A two-helix minibinder against a rhodanese-like domain, variant by variant

The target is a rhodanese-like domain-containing protein from Pseudomaricurvus sp. HS19.

Target sequence: MCAVASADEAPLAVTGATTITVPQARYLYERGAVFVDVRSREDWQAGHIRGALHLDFRNDFDLLQSITSIKADTPLVLYCESRHCLRSAYASLVSVLWGYQHVYYFRDGYFAWMLQDYPMTFRTVAGTLN

Starting binder sequence: MSEELIEAVLAQAERMVEQYLEEALRRIRRARRRGRSKAEAFKELNEFLDELEAFLKLVKRAFEKLEKQ

Co-folded model of the target and the binder:
């Protein structure tokens, strides 16, 4: 069998979730949707969507169901670094399977958010503007 | 969750597992190639395998919940 290269990009859609664009993610942000960053702690600390909940896909994502303020009808926006990161698609599918009713798959992720200069928390490096 | 939604989710889970296995094979083959550090190649492979393990664990928990419904 010929080796098949992995897809260059994450799935375009996740069954039971809504794939959203950067402007749609911003709209949901302004309406109080819960943003869940599934990247590593190192990536999250370097910069993330302001107010996002950090649940590392590998180690922490199963804790989503333990957060009492997050209900089945809570709007959830799941994101990773970019459209090359599969973790937000996986997390979205798992969230649908877990019964969350308003799962938003933010496929373009933090990179797209950052390019629009939308609200972020990030580590400022002294002398960055030298 | 409707029977139609469950079936559609299962179909996608199947495709995601297939994609993941293809990527795992690709990383194993890269680790076998001569070139840069074997330690770096094994680190990249292990990080990916951790991600697969987490995905399978999370999916299993989801299906356990559906089994009880």
């Amino acid at each position: 069998m010929c080796a098949v290269a992995s897809a260059d990009e994450a799935p375009l859609a996740v069954t039971g979730a809504t794939t959203i664009t950067v402007p749609q993610a911003r709209y949901l942000y302004e309406r109080g949707a819960v943003f869940v960053d599934v990247r590593s702690r190192e990536d999250w600390q370097a910069g993330h969507i302001r107010g996002a909940l950090h649940l590392d896909f590998r180690n922490d994502f199963d804790l989503l169901q333990s957060i009492t303020s997050i209900k089945a009808d809570t709007p959830l926006v799941l994101y990773c670094e970019s459209r090359h990161c599969l973790r937000s698609a996986y997390a979205s599918l798992v969230s649908v399977l877990w019964g969350y009713q308003h799962v938003y798959y933010f496929r373009d992720g933090y990179f797209a958010w950052m390019l629009q200069d939308y609200p972020m928390t990030f580590r400022t490096v002294a002398g960055t503007l030298n | 969750m409707s029977e139609e939604l469950i079936e559609a989710v299962l179909a996608q889970a199947e495709r995601m597992v297939e994609q993941y296995l293809e990527e795992a094979l690709r990383r194993i083959r890269r680790a076998r190639r001569r070139g840069r550090s074997k330690a770096e190649a094994f680190k990249e492979l292990n990080e990916f395998l951790d991600e697969l393990e987490a995905f399978l664990k999370l999916v299993k928990r989801a299906f356990e919940k559906l089994e009880k419904q």

Every structure described here, and every statement about binding, is a computational prediction and not a measurement.

The first variant was A8L/A13M/E47Q/A54W, made in the starting design, which served as the first parent. Scoring against the target placed its predicted binding far below the parent, which was kept. In the parent, Ala8, Ala13 and Glu47 made only slight contact with the target's Thr15, Leu93 and Arg58, respectively, while Ala54, on the binder's second helix, lay against the target's Phe57 and Arg58. The variant could not be placed on the target with confidence, so its contacts cannot be compared. The bulk of Trp54 may have been hard to fit where alanine had been, but four mutations came together and none can be singled out.

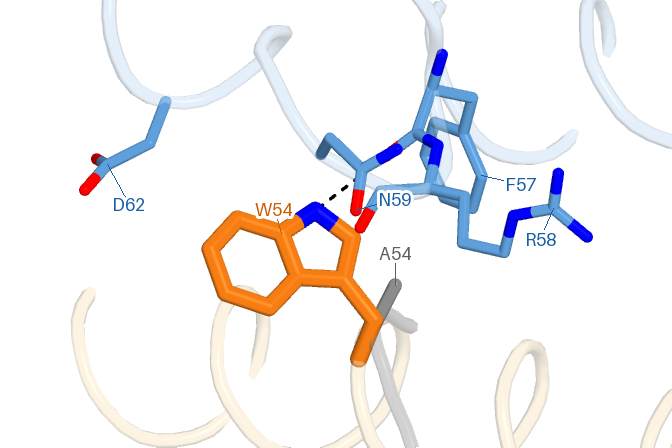
A54W beside the target's Phe57, Arg58, Asn59 and Asp62, with the old side chain in gray, the new one in orange and the target in blue. Dashes in these pictures mark polar contacts in a single prediction; only those that persist from model to model count as bonds in the text.

The next variant was V9L/E23M/D50E/E51D. The model predicted a stronger interface with the target, and this variant became the parent. On helix 1, Val9 had rested against the target's Thr15, Leu93 and Leu97; Leu9 kept all three and reached Val96 as well. Glu23 had no lasting contact, whereas Met23 settled against the target's Ala7 and Leu86. On helix 2, Glu50 formed a salt bridge with the target's Arg58, which Asp50 had only grazed, and Asp51 formed salt bridges with Arg58 and Arg87, where Glu51 had made only packing contacts. Elsewhere, the binder's Arg26 gained a salt bridge with the target's Asp8, and its Arg61 lost contact with Asp62. The added nonpolar contact and charge pairing probably helped, though the share of each mutation is unknown.

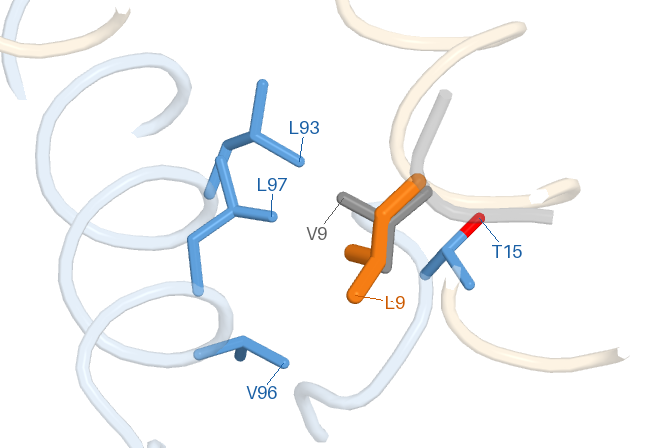
V9L beside the target's Thr15, Leu93, Val96 and Leu97.

Q19H/Y20D followed, on helix 1. The variant was scored against the parent, and its predicted binding was judged far better, so it became the parent. Gln19 had hydrogen-bonded to the backbone of the target's Glu9 and leaned on Leu86; His19 kept the hydrogen bond but packed against Ala7 instead. Tyr20 had lain against the target's Leu86 and Tyr90, and Asp20 kept both contacts while adding a hydrogen bond to Tyr90. Among the neighbors, Met16 reached the target's Pro11, Arg26 reached Ala7, and Glu47 formed a salt bridge with Arg58, while Asp51 lost its salt bridge with Arg87. The new polar link to Tyr90 may account for part of the gain, but the two mutations were not separated.

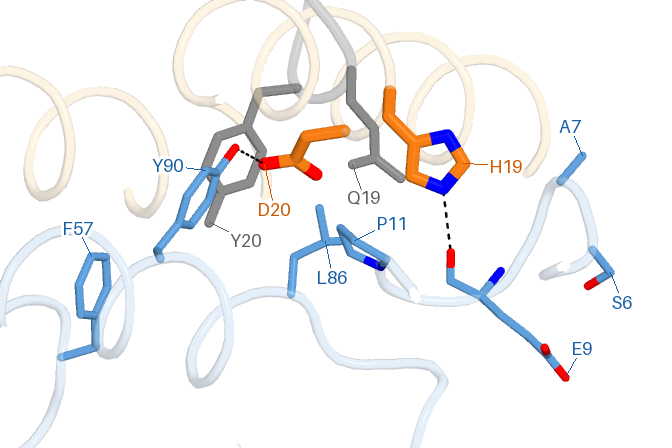
Q19H/Y20D beside the target's Ala7, Glu9, Pro11, Leu86 and Tyr90.

The next variant was Q12E/M16L, also on helix 1. Once these mutations were made, the binder was predicted to grip the target more tightly than the parent did, and the variant became the parent. Gln12 had hydrogen-bonded to the target's Thr15 side chain and to the backbones of Ala13 and Thr15. Glu12 kept both bonds to Thr15, lost the one to Ala13, and still packed against Val14 and Leu93. Leu16 held on to Pro11, Tyr90 and Leu93 but gave up Met16's contacts with Val14 and Ala89. Nearby, Arg15 now hydrogen-bonded to the backbone of Ala13, and His19 moved from Ala7 to Ala10 and Pro11. Met1 lost its contact with Leu97, and Arg26 its hydrogen bond to the backbone of Ala7. With contacts both lost and gained, this list does not clearly explain the prediction.

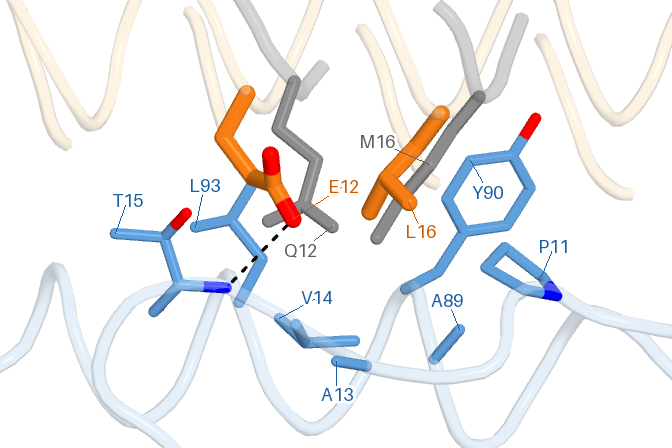
M16L and Q12E beside the target's Pro11, Ala13, Val14, Thr15, Ala89, Tyr90 and Leu93.

H19E/D20I returned to two positions changed earlier. After these mutations, the binder was predicted to hold on to the target far more loosely than the parent did, and the parent was retained. His19 had hydrogen-bonded to the backbone of the target's Glu9 and packed against Ala10 and Pro11; Glu19 kept only Pro11. Asp20's contacts with Leu86 and Tyr90, including the hydrogen bond, all disappeared, and Ile20 made no lasting contact of its own. Leu9, Glu12 and Arg15 each lost a contact too, while Phe48 gained one with Leu86. An isoleucine side chain cannot hydrogen-bond to Tyr90, which may be part of the loss, although Glu19 arrived at the same time.

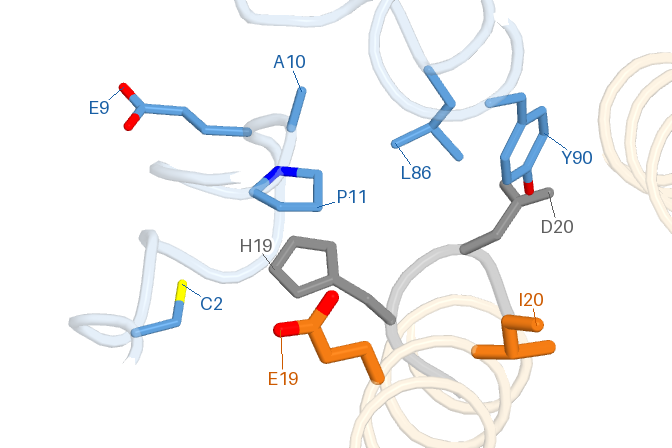
H19E/D20I beside the target's Glu9, Ala10, Pro11, Leu86 and Tyr90.

H19I/L66I tried a nonpolar residue at position 19. Scoring placed its predicted binding level with the parent, which stayed in place. Ile19 lost the hydrogen bond to the backbone of the target's Glu9 and the contact with Ala10, keeping only Pro11. Leu66, near the end of helix 2, had made slight contact with the target's Leu97, and Ile66 did the same. Isoleucine is nonpolar and can still lie against a proline, which may have softened the loss of the hydrogen bond.

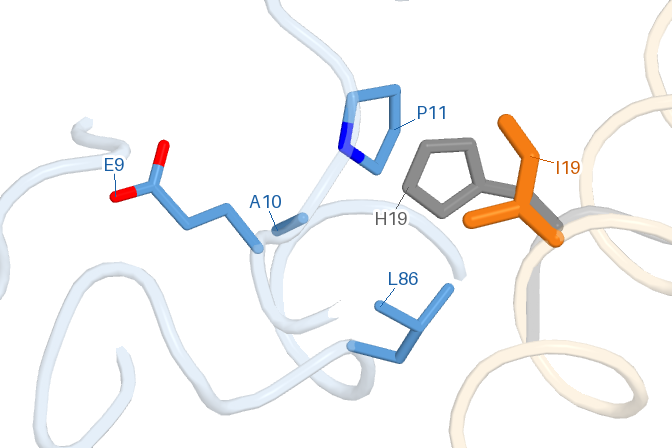
H19I beside the target's Glu9, Ala10, Pro11 and Leu86.

The next variant was E12R/R26A/E47G/A54T. The model predicted a much weaker interface with the target, and the parent was kept. Arg12 lost both hydrogen bonds to the target's Thr15 and the contact with Val14, keeping only packing against Thr15 and Leu93. Ala26 still lay against Ala7 and also met Asp8. Gly47 replaced Glu47's salt bridge to Arg58 with a hydrogen bond from its own backbone, and Thr54 kept Ala54's contacts with Phe57 and Arg58. Leu9, Arg15 and Leu16 each lost a contact, and Phe48 gained Leu86. The broken hydrogen bonds at position 12 are the clearest local damage, but four mutations share the result.

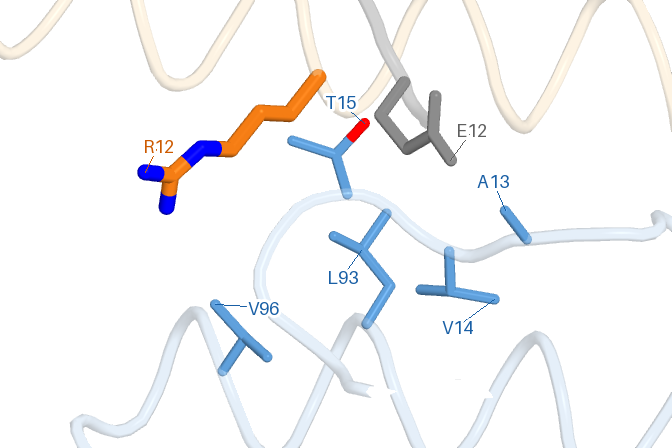
E12R beside the target's Ala13, Val14, Thr15, Leu93 and Val96.

R30A/F55R changed one residue on each helix. The variant was scored against the parent, and its predicted binding was judged far worse; the parent remained. Arg30 had formed a salt bridge with the target's Asp8, and Ala30 made no lasting contact. Phe55 had packed among the target's Phe57, Tyr90, Leu93 and Val94; Arg55 lost Leu93 and Val94 and touched Leu86 instead. Arg26 took up a salt bridge with Asp8, and Leu16 and Val59 gained contacts with Tyr90, while His19 and Met23 lost contacts around Glu9 and Ala10. A charged side chain probably suits this largely nonpolar patch poorly, though R30A may also have contributed.

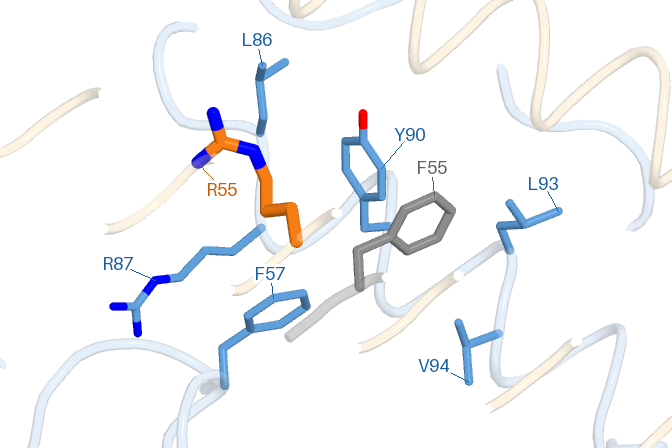
F55R beside the target's Phe57, Leu86, Arg87, Tyr90, Leu93 and Val94.

H19I came back in a new pairing, H19I/E47G. Once these mutations were made, the binder was predicted to grip the target about as tightly as the parent did, and the parent did not change. Ile19 again kept only the target's Pro11. Gly47 gave up Glu47's salt bridge with Arg58 but hydrogen-bonded to that residue through its backbone. The binder's Glu50 and Asp51 also pair with Arg58, which may be why losing one acid mattered little.

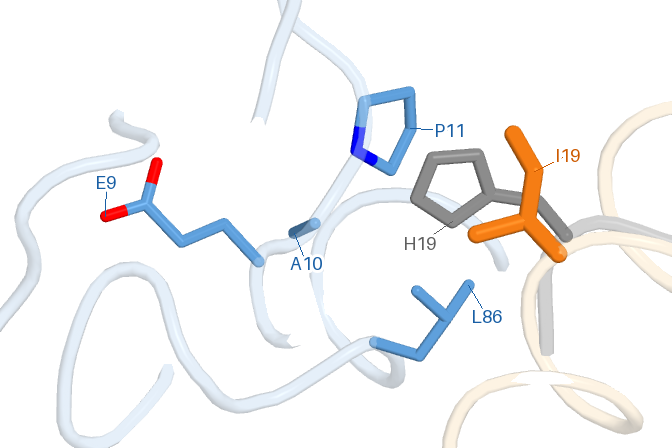
H19I, from the pairing with E47G, beside the target's Glu9, Ala10, Pro11 and Leu86.

L52A/L66I altered two residues on helix 2. After these mutations, the binder was predicted to hold on to the target about as tightly as the parent did, and the parent stood. Residue 52 brushed the target's Tyr90 and residue 66 brushed Leu97, both before and after the change. The only other difference was that Leu58 lost its contact with Trp98. Neither side chain had much contact to lose, which fits the small effect.

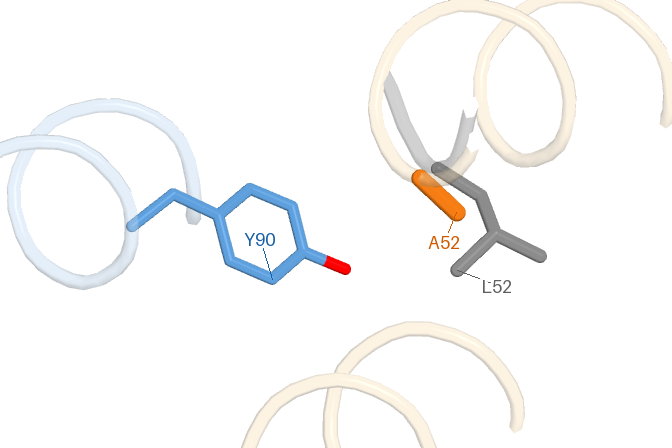
L52A beside the target's Tyr90.

The next variant was R30M/L58F. Scoring placed its predicted binding level with the parent, which was kept. Met30 lost the salt bridge with the target's Asp8 and found no lasting contact in exchange. Phe58, on helix 2, kept all of Leu58's neighbors: the target's Phe57, Phe61, Asp62, Val94 and Trp98. Both leucine and phenylalanine are large and nonpolar, which may be what this site requires.

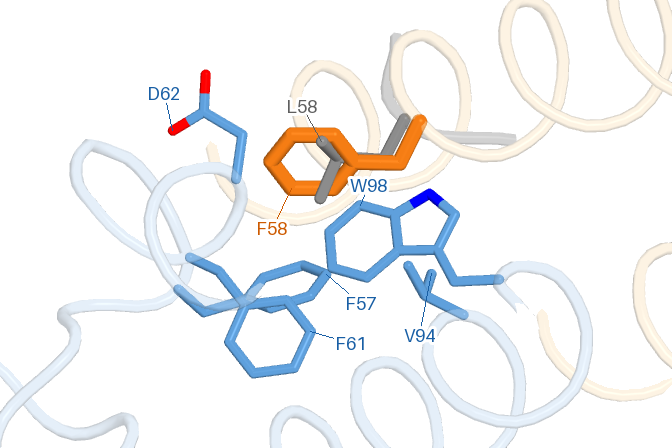
L58F beside the target's Phe57, Phe61, Asp62, Val94 and Trp98.

M23R/D51V put a charge on helix 1 and removed one from helix 2. The model predicted a weaker interface with the target, and the parent was retained. Met23 had packed against the target's Asp8, Glu9, Ala10, His84 and Leu86; Arg23 kept Asp8 and Leu86 and hydrogen-bonded to the backbone of His84. Asp51 had formed salt bridges with Arg58 and Arg87, whereas Val51 only packed, against Phe57, Arg87 and Tyr90. Arg26 gained polar contacts with Ala7 and Asp8, Glu47 switched its salt bridge from Arg58 to Arg87, and His19 lost Ala10. Valine cannot pair with the arginines, a likely cost, but M23R was present too.

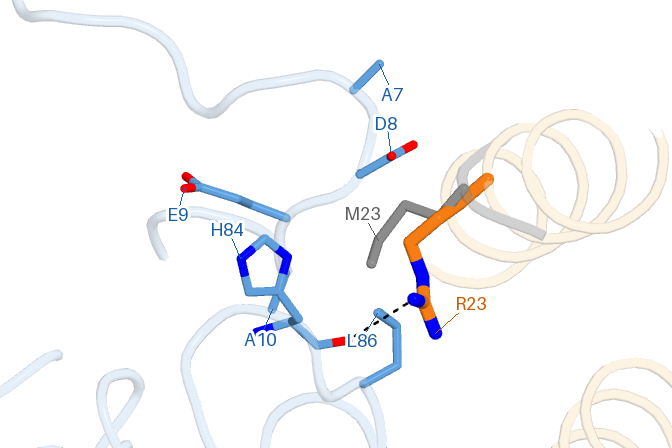
M23R beside the target's Ala7, Asp8, Glu9, Ala10, His84 and Leu86.

H19I/L25E was the next variant. It was scored against the parent, and its predicted binding was judged equivalent, so the parent stayed. Ile19 once more kept the target's Pro11 and lost Glu9 and Ala10. Position 25, on helix 1, had no lasting contact with the target as leucine or as glutamate, so a change of polarity there probably had little to disturb.

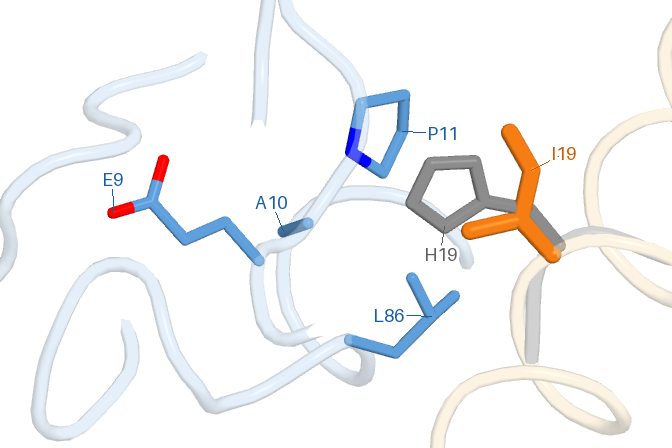
H19I, from the pairing with L25E, beside the target's Glu9, Ala10, Pro11 and Leu86.

E12D/V59L made two conservative changes. Once they were in place, the binder was predicted to grip the target about as tightly as the parent did, and the parent was unchanged. Asp12 kept both hydrogen bonds to the target's Thr15 but lost the packing against Val14 and Leu93. Leu59 had only slight contact with Leu97, where Val59 had packed. Met1 regained Leu97, the binder's Lys65 hydrogen-bonded to the target's Gln65, and Met23 lost Ala10. The preserved bonds to Thr15 may explain why the shorter acid was tolerated.

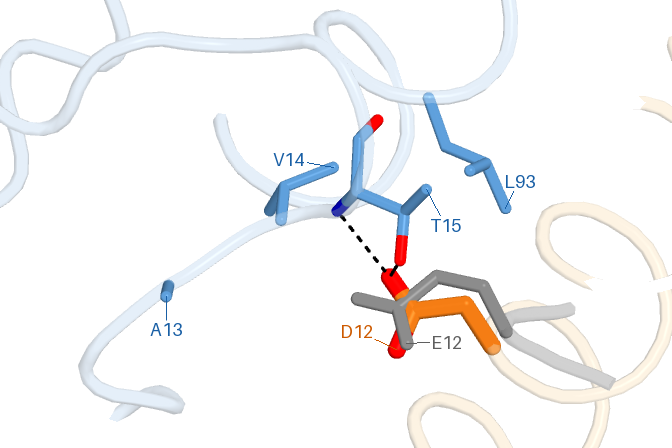
E12D beside the target's Ala13, Val14, Thr15 and Leu93.

L52G/F63V trimmed two side chains on helix 2. After these mutations, the binder was predicted to hold on to the target about as tightly as the parent did, and the parent was kept. Gly52 still brushed the target's Tyr90. Phe63 had packed against Leu97, and Val63 only grazed it. Arg27 gained a hydrogen bond to the backbone of His84, while Leu58 lost Trp98. Other binder residues also cover Leu97, which may have limited the cost of the smaller side chain.

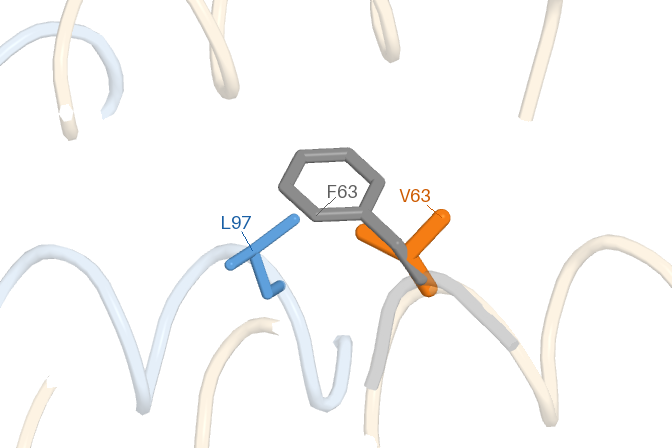
F63V beside the target's Leu97.

The next variant was L16W/H19L/M23H/D51E. Scoring placed its predicted binding far below the parent, which remained. Trp16 kept the target's Pro11, Tyr90 and Leu93 and added Val14 and Ala89. Leu19, however, made no lasting contact, and His23 only grazed Ala7 and Asp8. Glu51 kept the salt bridges with Arg58 and Arg87 but lost its packing against Arg87. Met1 and Leu58 gained contacts, while Glu12, Arg15 and Asp20 each lost one. The loss of Met23's broad nonpolar contact is a plausible cause, but the four mutations cannot be separated.

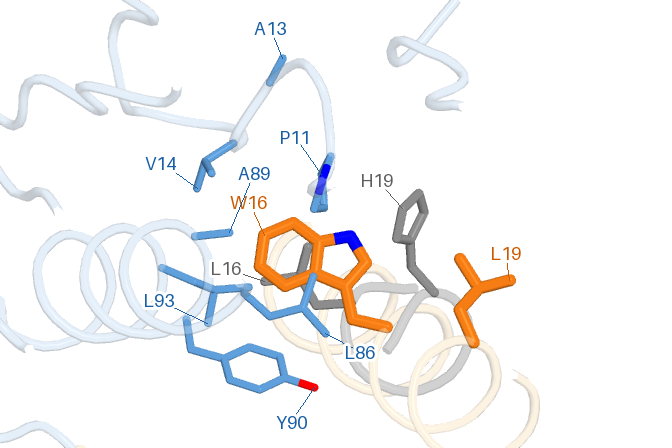
L16W/H19L beside the target's Pro11, Ala13, Val14, Leu86, Ala89, Tyr90 and Leu93.

E12N/E50Y removed two negative charges. The model predicted that the interface with the target would remain intact, at about the parent's strength, and the parent was not replaced. Asn12 kept both hydrogen bonds to the target's Thr15 and the packing against Leu93, losing Val14. Tyr50 still lay against Arg58 but without Glu50's salt bridge. Arg15 lost its bond to Ala13, and Met23 lost Ala10. Asparagine is polar though uncharged, which suggests that position 12 needs hydrogen bonding more than charge.

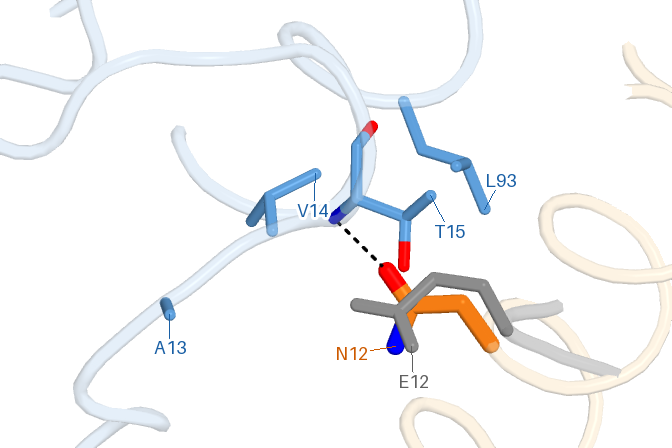
E12N beside the target's Ala13, Val14, Thr15 and Leu93.

The best design overall was therefore the parent set by Q12E/M16L, which was predicted to bind far better than the starting design.

Final binder sequence: MSEELIEALLAEAERLVEHDLEMALRRIRRARRRGRSKAEAFKELNEFLEDLEAFLKLVKRAFEKLEKQ

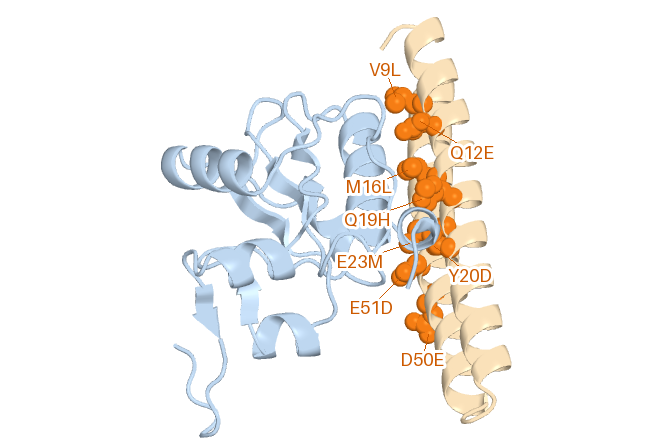
The whole final complex, with the target in pale blue, the binder in pale orange and the side chains that differ from the start as orange spheres.

The predictions favor a binder that meets this target with two helices. On helix 1, position 12 wants a polar side chain that can hydrogen-bond to the target's Thr15: Gln, Glu, Asp and Asn all did so, while Arg did not. Position 16 suits Leu, position 20 suits Asp beside Tyr90, and position 23 suits Met; Trp16, Ile20, and Arg or His at 23 appeared only in weaker predictions, always with other mutations. Position 19 is more forgiving, since Ile was tolerated three times. On helix 2, position 55 favors Phe and position 58 a large nonpolar residue, either Leu or Phe. Acids at 47, 50 and 51 suit the target's Arg58 and Arg87, although 47 and 50 each tolerated a neutral replacement. Position 54 is best left as Ala, with the caution that its replacements were tested only in groups of four. Above all, the predictions advise against placing a charge in the nonpolar patch around Phe55 or giving up the hydrogen bonds to Thr15.